The target was a 3D domain-containing protein from the bacterial candidate phyla.

Target sequence: MVAVSNPAEPVSFKKLKVIITGYSSTSWQTDNTPFITASGKYVEDGFVANNMLPFGTRVRIPELYGDKIFVVEDRMNSKKGYYHIDVWFEDYHQAKDFGAKITYIEVLEG

Starting minibinder sequence: GNDDDEDDEDYEEWKEFKRDYLEALFLSIVKSIIRLLRLLRAGSSRSAIRQTIQDIIMFIQGYIDVMNDPENPFHPHHRRRR

Backbone model:
Amino acid sequence: MVAVSNPAEPVSFKKLKVIITGYSSTSWQTDNTPFITASGKYVEDGFVANNMLPFGTRVRIPELYGDKIFVVEDRMNSKKGYYHIDVWFEDYHQAKDFGAKITYIEVLEG
Amino acid sequence: GNDDDEDDEDYEEWKEFKRDYLEALFLSIVKSIIRLLRLLRAGSSRSAIRQTIQDIIMFIQGYIDVMNDPENPFHPHHRRRR
């Protein structure tokens, strides 16, 4: 079954151009809760950080991750988190090697 | 004359993308206000209410920041003059 060509058809939002980067919990070694996101959840694969979308917002990153669903569950330090999506990686080296890229995200309702 | 520098893609890209971002931020504000109202009606925890208020403030600040940002963040050679 291919929902194929439905242009964001359960999606109520639009595509947004973003600067996408990677992070891991080891780069956040604060003294308190390095694995607890700003939304209060234990971090896991599929979480992203962003300052423009509400917690719980689902997004896709089609060019890099196809149909995989990501969820905004974290915040970035305040500087420019409006334009950025920061993808969580369990492996510090994967996050570091991810670099910075420009891509589109699809913002899904909910 | 100078159209090559002034019509550079930085300004046009920024106009299109700024509109998309302002629309997304506006919807984030609206969704968060609706969430706040639901939390208040439900008598939800102070922690949940406080977080939602913080989000609304952040999204409003983001709307203002994006509206006033003169630089296209996707065009690196215009991101910062030396």
């Amino acid at each position: 079954m291919v929902a194929v060509s439905n242009p964001a058809e359960p999606v109520s939002f639009k595509k947004l151009k973003v600067i996408i980067t990677g992070y891991s919990s080891t780069s956040w070694q604060t003294d308190n809760t390095p694995f607890i996101t700003a939304s209060g959840k234990y971090v896991e694969d599929g979480f992203v950080a962003n300052n423009m979308l509400p917690f719980g917002t689902r997004v896709r990153i089609p060019e890099l991750y196809g149909d995989k669903i990501f969820v905004v569950e974290d915040r970035m330090n305040s500087k420019k988190g409006y334009y950025h999506i920061d993808v969580w990686f369990e492996d510090y080296h994967q996050a570091k090697d991810f670099g910075a890229k420009i891509t589109y995200i699809e913002v899904l309702e909910g | 004359g100078n159209d090559d520098d002034e019509d550079d893609e930085d300004y046009e890209e920024w106009k299109e993308f700024k509109r998309d971002y302002l629309e997304a931020l506006f919807l984030s504000i609206v969704k968060s206000i609706i969430r706040l109202l639901r939390l208040l009606r439900a008598g939800s925890s102070r922690s949940a209410i406080r977080q939602t208020i913080q989000d609304i403030i952040m999204f409003i600040q983001g709307y203002i920041d994006v509206m006033n940002d003169p630089e296209n963040p996707f065009h690196p050679h215009h991101r910062r003059r030396r």

All structures and effects on binding described here were predicted by computation, and none was measured.

## Candidate 1: Leu27Gln and Phe74Met

The starting design served as the first template, the best design so far. Its Leu27, in helix 1, only grazed target Phe13, while Phe74, in a loop, lay against target Lys17, Val18, Ile19 and Ile102. Substituting Gln and Met, respectively, was predicted to impair binding, and the template was kept.

Gln27 made no steady target contact. Met74 retained the same partners, but binder Tyr21 lost touch with target Leu16. A flexible methionine may have covered this largely nonpolar patch less well than a ring, although either substitution could have been responsible.

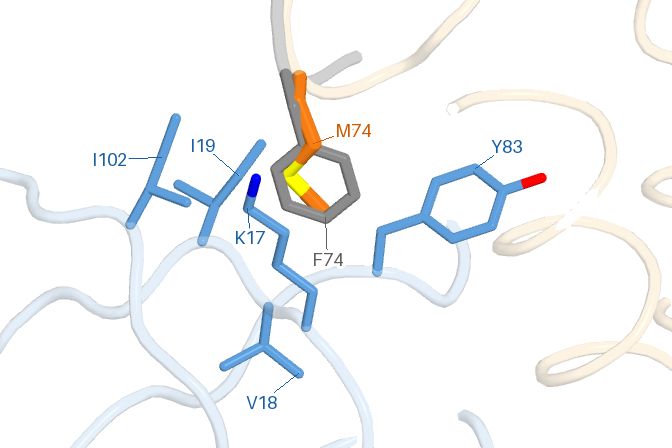
Phe74Met is shown with target Lys17, Val18, Ile19, Tyr83 and Ile102, with the old side chain gray, the new one orange and target residues blue. In every panel, a dashed line is a polar contact in that particular model; the text goes by what most predictions agree on, which may be fewer bonds.

## Candidate 2: Tyr21Ile and Leu25Val

Both substitutions placed β-branched residues in helix 1. Tyr21 had rested on target Leu16, Met52 and Tyr83 and hydrogen-bonded to the backbone of target Lys17, while Leu25 had touched target Met52. By the model, this candidate was less likely to bind, and it was set aside.

Val25 still reached Met52. Ile21 kept Met52 and Tyr83 but lost Leu16 and the hydrogen bond, which its short, nonpolar side chain could not supply. That lost bond was a plausible part of the cost.

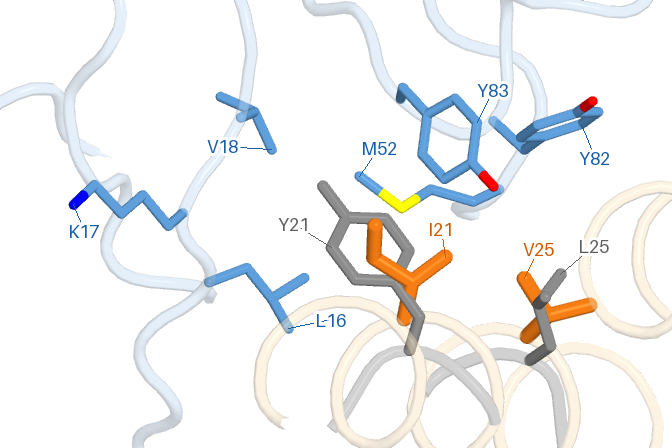
Tyr21Ile and Leu25Val are shown with target Leu16, Lys17, Met52 and Tyr83.

## Candidate 3: Phe17Asp and His75Arg

Binder Phe17, in helix 1, had leaned on target Tyr83, whereas binder His75, in the loop, had no steady partner on the target. Changing them to Asp and Arg was computed to be favorable, and this candidate became the template.

Asp17 formed a salt bridge with target Lys17, and binder Phe74 gained contact with Tyr83. The design thus seemed to acquire a charge pair while keeping the tyrosine covered. The binder's Arg75 made no steady contact, but a contribution from it could not be excluded.

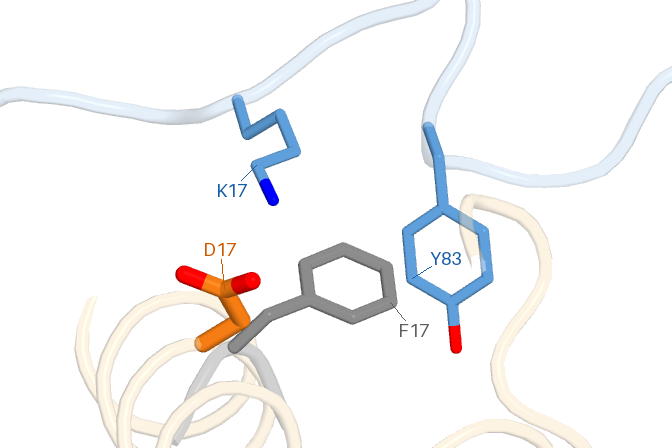
Phe17Asp is shown with target Lys17 and Tyr83.

## Candidate 4: Tyr21Gln and Asp69Lys

In the new template, Tyr21 lay among target Leu16, Lys17, Met52 and Tyr83 and kept its backbone hydrogen bond. Asp69, in the loop, hydrogen-bonded to Tyr83. Introducing Gln21 and Lys69 was predicted to be strongly deleterious, so neither was adopted.

The model could not place this binder with confidence, leaving no new contacts to interpret. Glutamine may have been too short to bridge the same groups, and lysine could not accept a hydrogen bond as aspartate could.

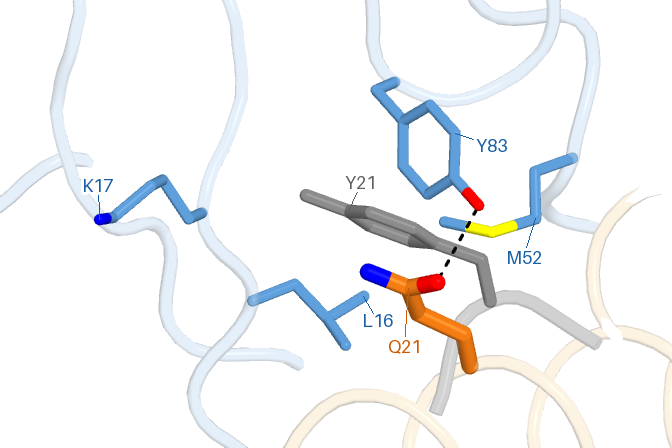
Tyr21Gln is shown with target Leu16, Lys17, Met52 and Tyr83.

## Candidate 5: Ala24Gly and Asp65Ile

Ala24, in helix 1, had nestled against target Leu16 and Met52. Asp65, in helix 2, had touched and hydrogen-bonded to target Tyr82. Their replacement with Gly and Ile was expected to hurt binding greatly, and the template stood.

No reliable complex emerged. Glycine removed a methyl group from a nonpolar contact and tends to loosen helices, while isoleucine offered no polar partner for the tyrosine. Either change might have accounted for the result.

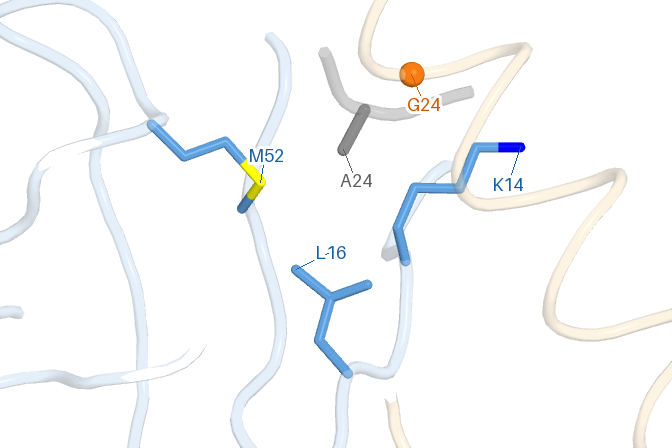
Ala24Gly is shown with target Lys14, Leu16 and Met52.

## Candidate 6: Phe59Asn and Phe74Met

This candidate replaced two aromatic rings. Phe59, in helix 2, had covered target Met52, Leu53 and Pro54, and Phe74 had spanned target Lys17, Val18, Ile19, Tyr83 and Ile102. The pair was computed to be highly unfavorable and was discarded.

The binding arrangement became uncertain. Met74 had been compatible with a defined complex in candidate 1, which cast suspicion on Asn59, a small amide facing a hydrophobic surface. The templates and accompanying substitutions differed, however.

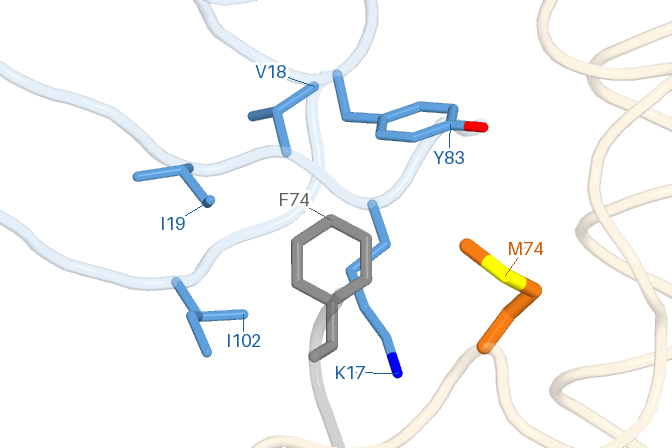
Phe74Met is shown with target Lys17, Val18, Ile19, Tyr83 and Ile102, with the variant overlaid on the template's pose.

## Candidate 7: Leu25Asn and Phe59Leu

Leu25 and Phe59 had met target Met52 from different helices, with Phe59 extending over target Leu53 and Pro54. With Asn and Leu in their places, the binder was far less likely to bind, by the model. The template was unchanged.

No trustworthy orientation was found. Making one side chain polar and the other smaller probably weakened the nonpolar cluster around Met52, and it may also have disturbed packing between the helices.

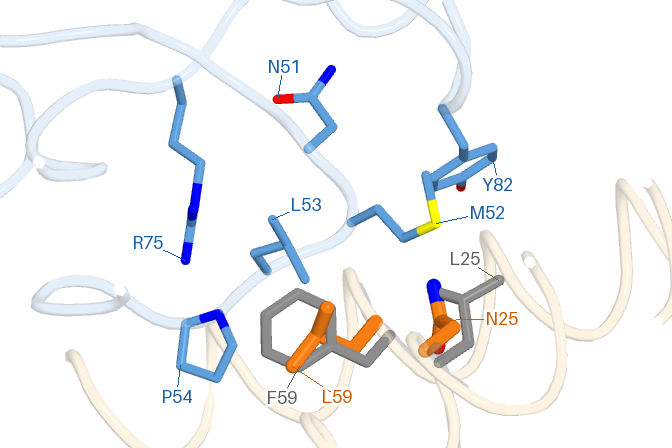
Leu25Asn and Phe59Leu are shown with target Met52, Leu53 and Pro54, with the variant overlaid on the template's pose.

## Candidate 8: Leu25Tyr and Phe74Trp

Here both side chains grew: Leu25 beside target Met52, and Phe74 on the target patch around Ile19. The combination was predicted to impair binding and was not carried forward.

Trp74 kept the phenylalanine's partners, and Tyr25 reached target Tyr82 as well as Met52. Binder Val66 and Asp69 also engaged Tyr82, but binder Gly62 lost its backbone hydrogen bond to that residue, and binder Trp14 and Val66 left target Tyr83. The extra bulk appeared to rearrange the interface around the two tyrosines without improving the fit.

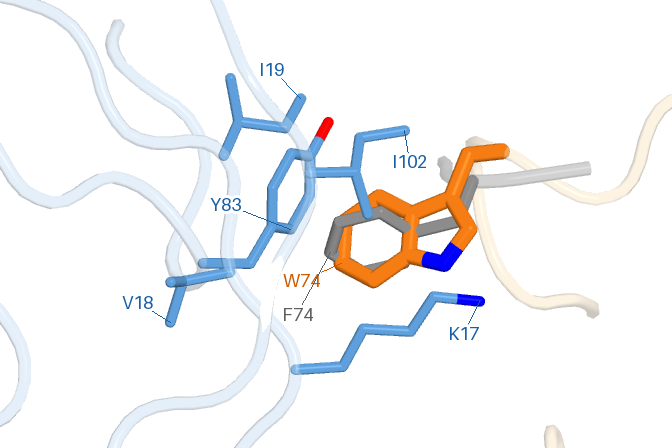
Phe74Trp is shown with target Lys17, Val18, Ile19, Tyr83 and Ile102.

## Candidate 9: Tyr21Met and Asp65Phe

Tyr21 had hydrogen-bonded to the backbone of target Lys17 amid its packing contacts, and Asp65 had hydrogen-bonded to target Tyr82. Exchanging them for Met and Phe was predicted to be severely deleterious, and the template was retained.

The model settled on no dependable complex. Both new side chains could pack against nonpolar atoms, but neither could reproduce the original hydrogen bond, suggesting that hydrophobic surface alone was insufficient at one or both sites.

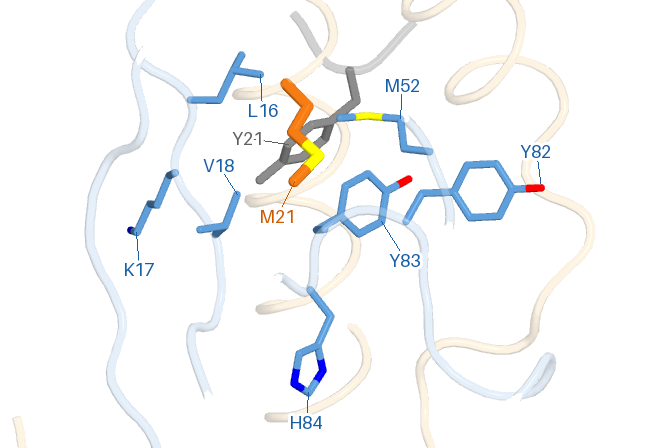
Tyr21Met is shown with target Leu16, Lys17, Met52, Tyr82 and Tyr83.

## Candidate 10: Ser28Phe and Gln61Tyr

Ser28, in helix 1, had hydrogen-bonded to the backbone of target Met52 and touched target Pro54. Gln61, in helix 2, had only brushed target Tyr82. Aromatic residues at these positions were expected to hurt binding, and both were dropped.

Tyr61 remained marginal, while Phe28 gave up the hydrogen bond and lay against target Leu53 and Val107. Binder Ala24 lost Met52, binder Gln51 lost target Phe55, and the salt bridge from binder Asp55 to target Arg75 broke. A large ring in place of serine probably pushed the binder out of register.

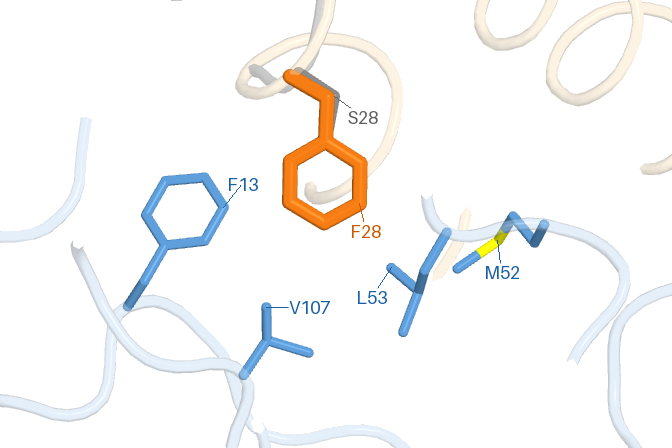
Ser28Phe is shown with target Phe13, Met52, Leu53 and Val107, with the earlier binder overlaid on the new pose.

## Candidate 11: Asp55Trp and Phe74Trp

Tryptophan replaced both binder Asp55, the helix 2 partner of target Arg75, and Phe74, on the patch around target Ile19. Binding was predicted to be greatly impaired, so the template stayed.

The binder's position could not be assigned with confidence. Since Trp74 had allowed a defined complex in candidate 8, exchanging the salt bridge for a bulky, neutral ring was the likelier source of the larger penalty, though it was not tested alone.

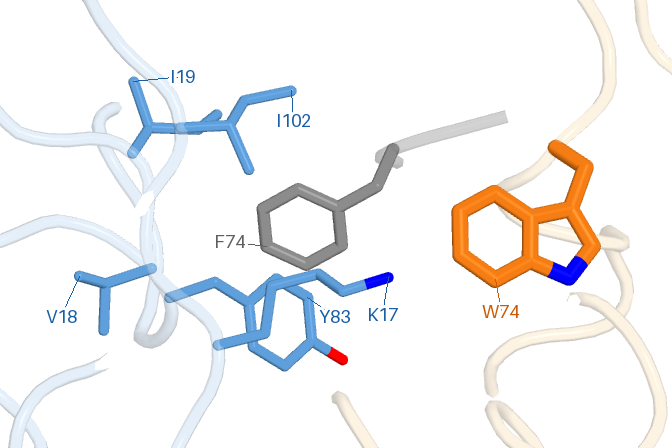
Phe74Trp is shown with target Lys17, Val18, Ile19, Tyr83 and Ile102, with the variant overlaid on the template's pose.

## Candidate 12: Phe59Asp and Val66Met

Both positions lay in helix 2, where Phe59 had covered target Met52, Leu53 and Pro54 and Val66 had touched target Tyr83. The change to Asp and Met was computed to be very unfavorable and was not kept.

No convincing complex was obtained. Burying a carboxylate against nonpolar residues costs hydration with little return, making Asp59 a reasonable suspect. The effect of Met66 remained unresolved.

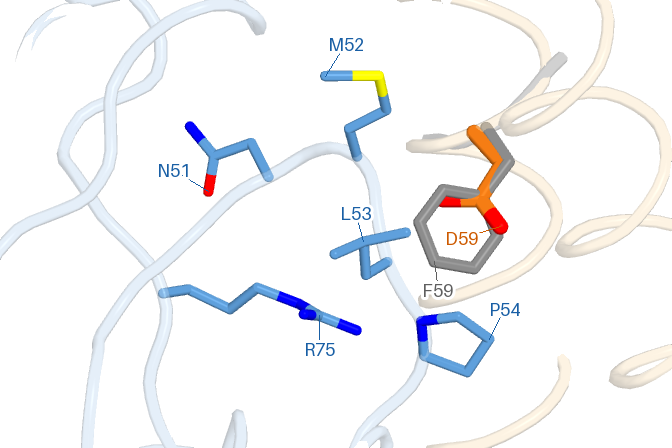
Phe59Asp is shown with target Met52, Leu53 and Pro54, with the variant overlaid on the template's pose.

## Candidate 13: Phe59Tyr and Asp65Pro

One substitution added a hydroxyl to the ring lying on target Met52, Leu53 and Pro54. The other put proline in place of Asp65, a hydrogen-bond partner of target Tyr82. The model rated this candidate much less likely to bind, and the template remained.

The docked arrangement was again uncertain. Proline lacks a backbone amide hydrogen and could have distorted helix 2, so the result did not establish whether tyrosine alone would fit at position 59.

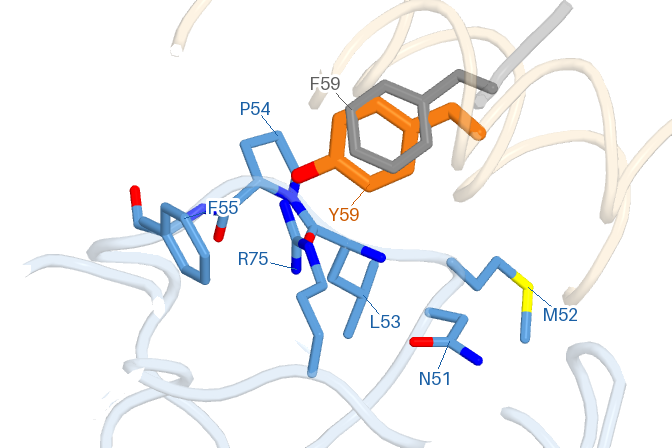
Phe59Tyr is shown with target Met52, Leu53 and Pro54, with the variant overlaid on the template's pose.

## Candidate 14: Gln51Glu and Phe74Tyr

Binder Gln51, in helix 2, had rested on target Phe55, and Phe74 had spanned the patch around target Ile19, including Tyr83. Converting them to Glu and Tyr was expected to hurt binding substantially, and neither substitution was retained.

Glu51 left Phe55 and only grazed target Ala38. Tyr74 hydrogen-bonded to the backbone of target Lys17 and Val18 but lost Tyr83. Binder Trp14 also lost Tyr83, and binder Asp17 lost its salt bridge. The new hydrogen bonds apparently did not compensate for the disruption elsewhere.

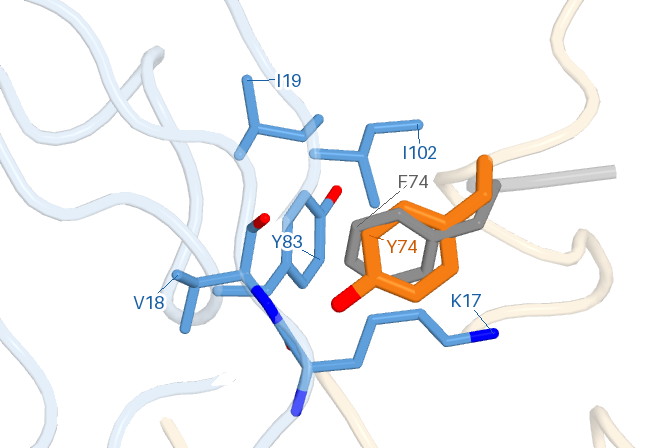
Phe74Tyr is shown with target Lys17, Val18, Ile19, Tyr83 and Ile102.

## Candidate 15: Glu13Gln and Tyr21Arg

In helix 1, binder Glu13 had made only slight contact with target Lys17. Tyr21 had touched target Leu16, Lys17, Met52 and Tyr83 and hydrogen-bonded to the Lys17 backbone. Introducing Gln and Arg was predicted to improve binding, and this candidate became the template.

Gln13 hydrogen-bonded to target Tyr104. Arg21 still lay against Met52 and Tyr83 and now hydrogen-bonded to the backbones of both Lys17 and target Tyr82. Its reach and hydrogen-bond donors may have supplied what Ile, Gln and Met could not, although the benefit could not be separated from that of Gln13.

Binder Met58, Asn72 and Pro73 gained contacts with target Tyr82, Tyr83 and Ile19, respectively. Meanwhile, binder Trp14 left Tyr83, Ala24 left Met52, and Asp17 lost its salt bridge, indicating that this charge pair was dispensable here.

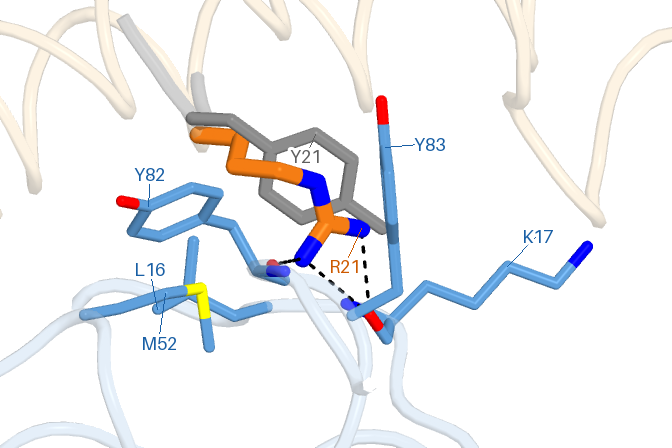
Tyr21Arg is shown with target Leu16, Lys17, Met52, Tyr82 and Tyr83.

## Candidate 16: Asp20Thr and Gln51Arg

Asp20, in helix 1, had skimmed target Lys14, Lys15 and Leu16. Binder Gln51 now hydrogen-bonded to the backbone of target Ala38 as well as touching target Phe55. Substituting Thr and Arg was predicted to be deleterious, so the template was kept.

Thr20 settled against Lys14 and Leu16, but Arg51 found no steady partner. Binder Asp17 and Arg21 gained Leu16 and Leu27 gained target Pro54, while Ala24 lost Leu16, Met58 lost target Arg75, and Arg21 lost its bond to target Tyr82. Added packing along helix 1 seemed not to repay these losses.

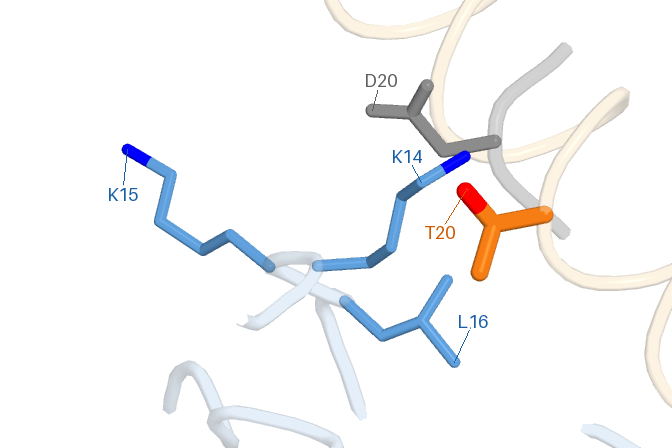
Asp20Thr is shown with target Lys14, Lys15 and Leu16.

## Candidate 17: Leu25Met and Gln61Glu

Leu25 had touched target Met52, and Gln61 had lain at the fringe of target Tyr82. Their conversion to Met and Glu was computed to be strongly unfavorable, and the template was left as it was.

The model gave no reliable placement. Both substitutions were fairly conservative, and the template's contacts did not explain so large an effect.

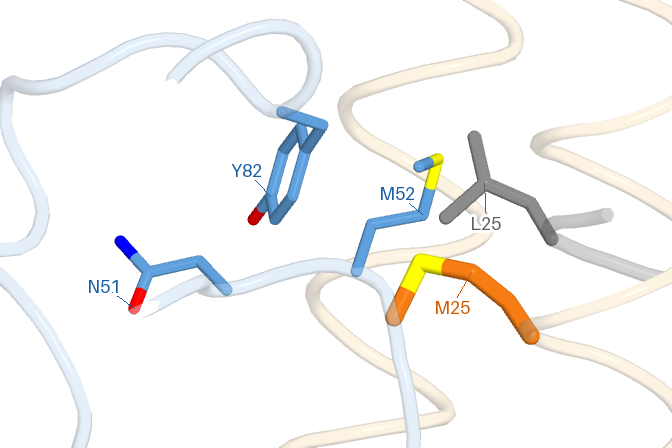
Leu25Met is shown with target Asn51, Met52 and Tyr82.

## What the predictions favored

The best design overall was candidate 15, which carried Glu13Gln, Phe17Asp, Tyr21Arg and His75Arg. It had a confidently modelled interface and was predicted to bind better than the starting design.

Final sequence: GNDDDEDDEDYEQWKEDKRDRLEALFLSIVKSIIRLLRLLRAGSSRSAIRQTIQDIIMFIQGYIDVMNDPENPFRPHHRRRR

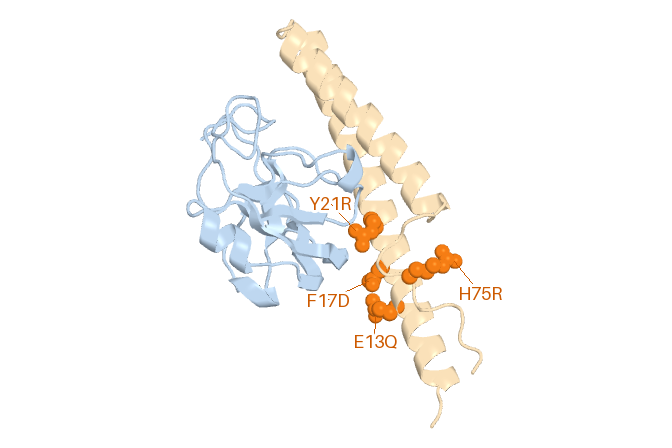
The whole final complex is shown with the target pale blue, the binder pale orange and the side chains that differ from the start as orange spheres.

Because substitutions came in pairs, preferences at individual positions remained inferences. The predictions favored closely fitting nonpolar side chains on two target surfaces: binder Leu25 and Phe59 at the patch formed by Met52, Leu53 and Pro54, and binder Phe74 at the patch around Val18, Ile19 and Ile102. Every candidate that altered these binder residues fared worse. Small residues appeared to suit helix 1 nearby, with Ala24 against target Leu16 and Ser28 bonded to the target Met52 backbone.

Around these patches, the predictions favored well-placed polar groups. Binder position 21 seemed to need a long side chain that could both pack and donate hydrogen bonds to the target backbone, as arginine did. Binder Gln13 and Asp17 engaged target Tyr104, and a neutral Gln51 fitted beside target Ala38 and Phe55. Binder Asp55 paired with target Arg75, while the untested Glu23 and Lys31 paired with target Lys14 and Glu109.

The changes to avoid, by the model, were polar or smaller residues at binder position 59, charge at 51, bulk at 28 or 55, nonpolar replacements at 21 or 65, and glycine or proline within the helices. New contacts were a poor guide when they came at the expense of those already holding the binder in place.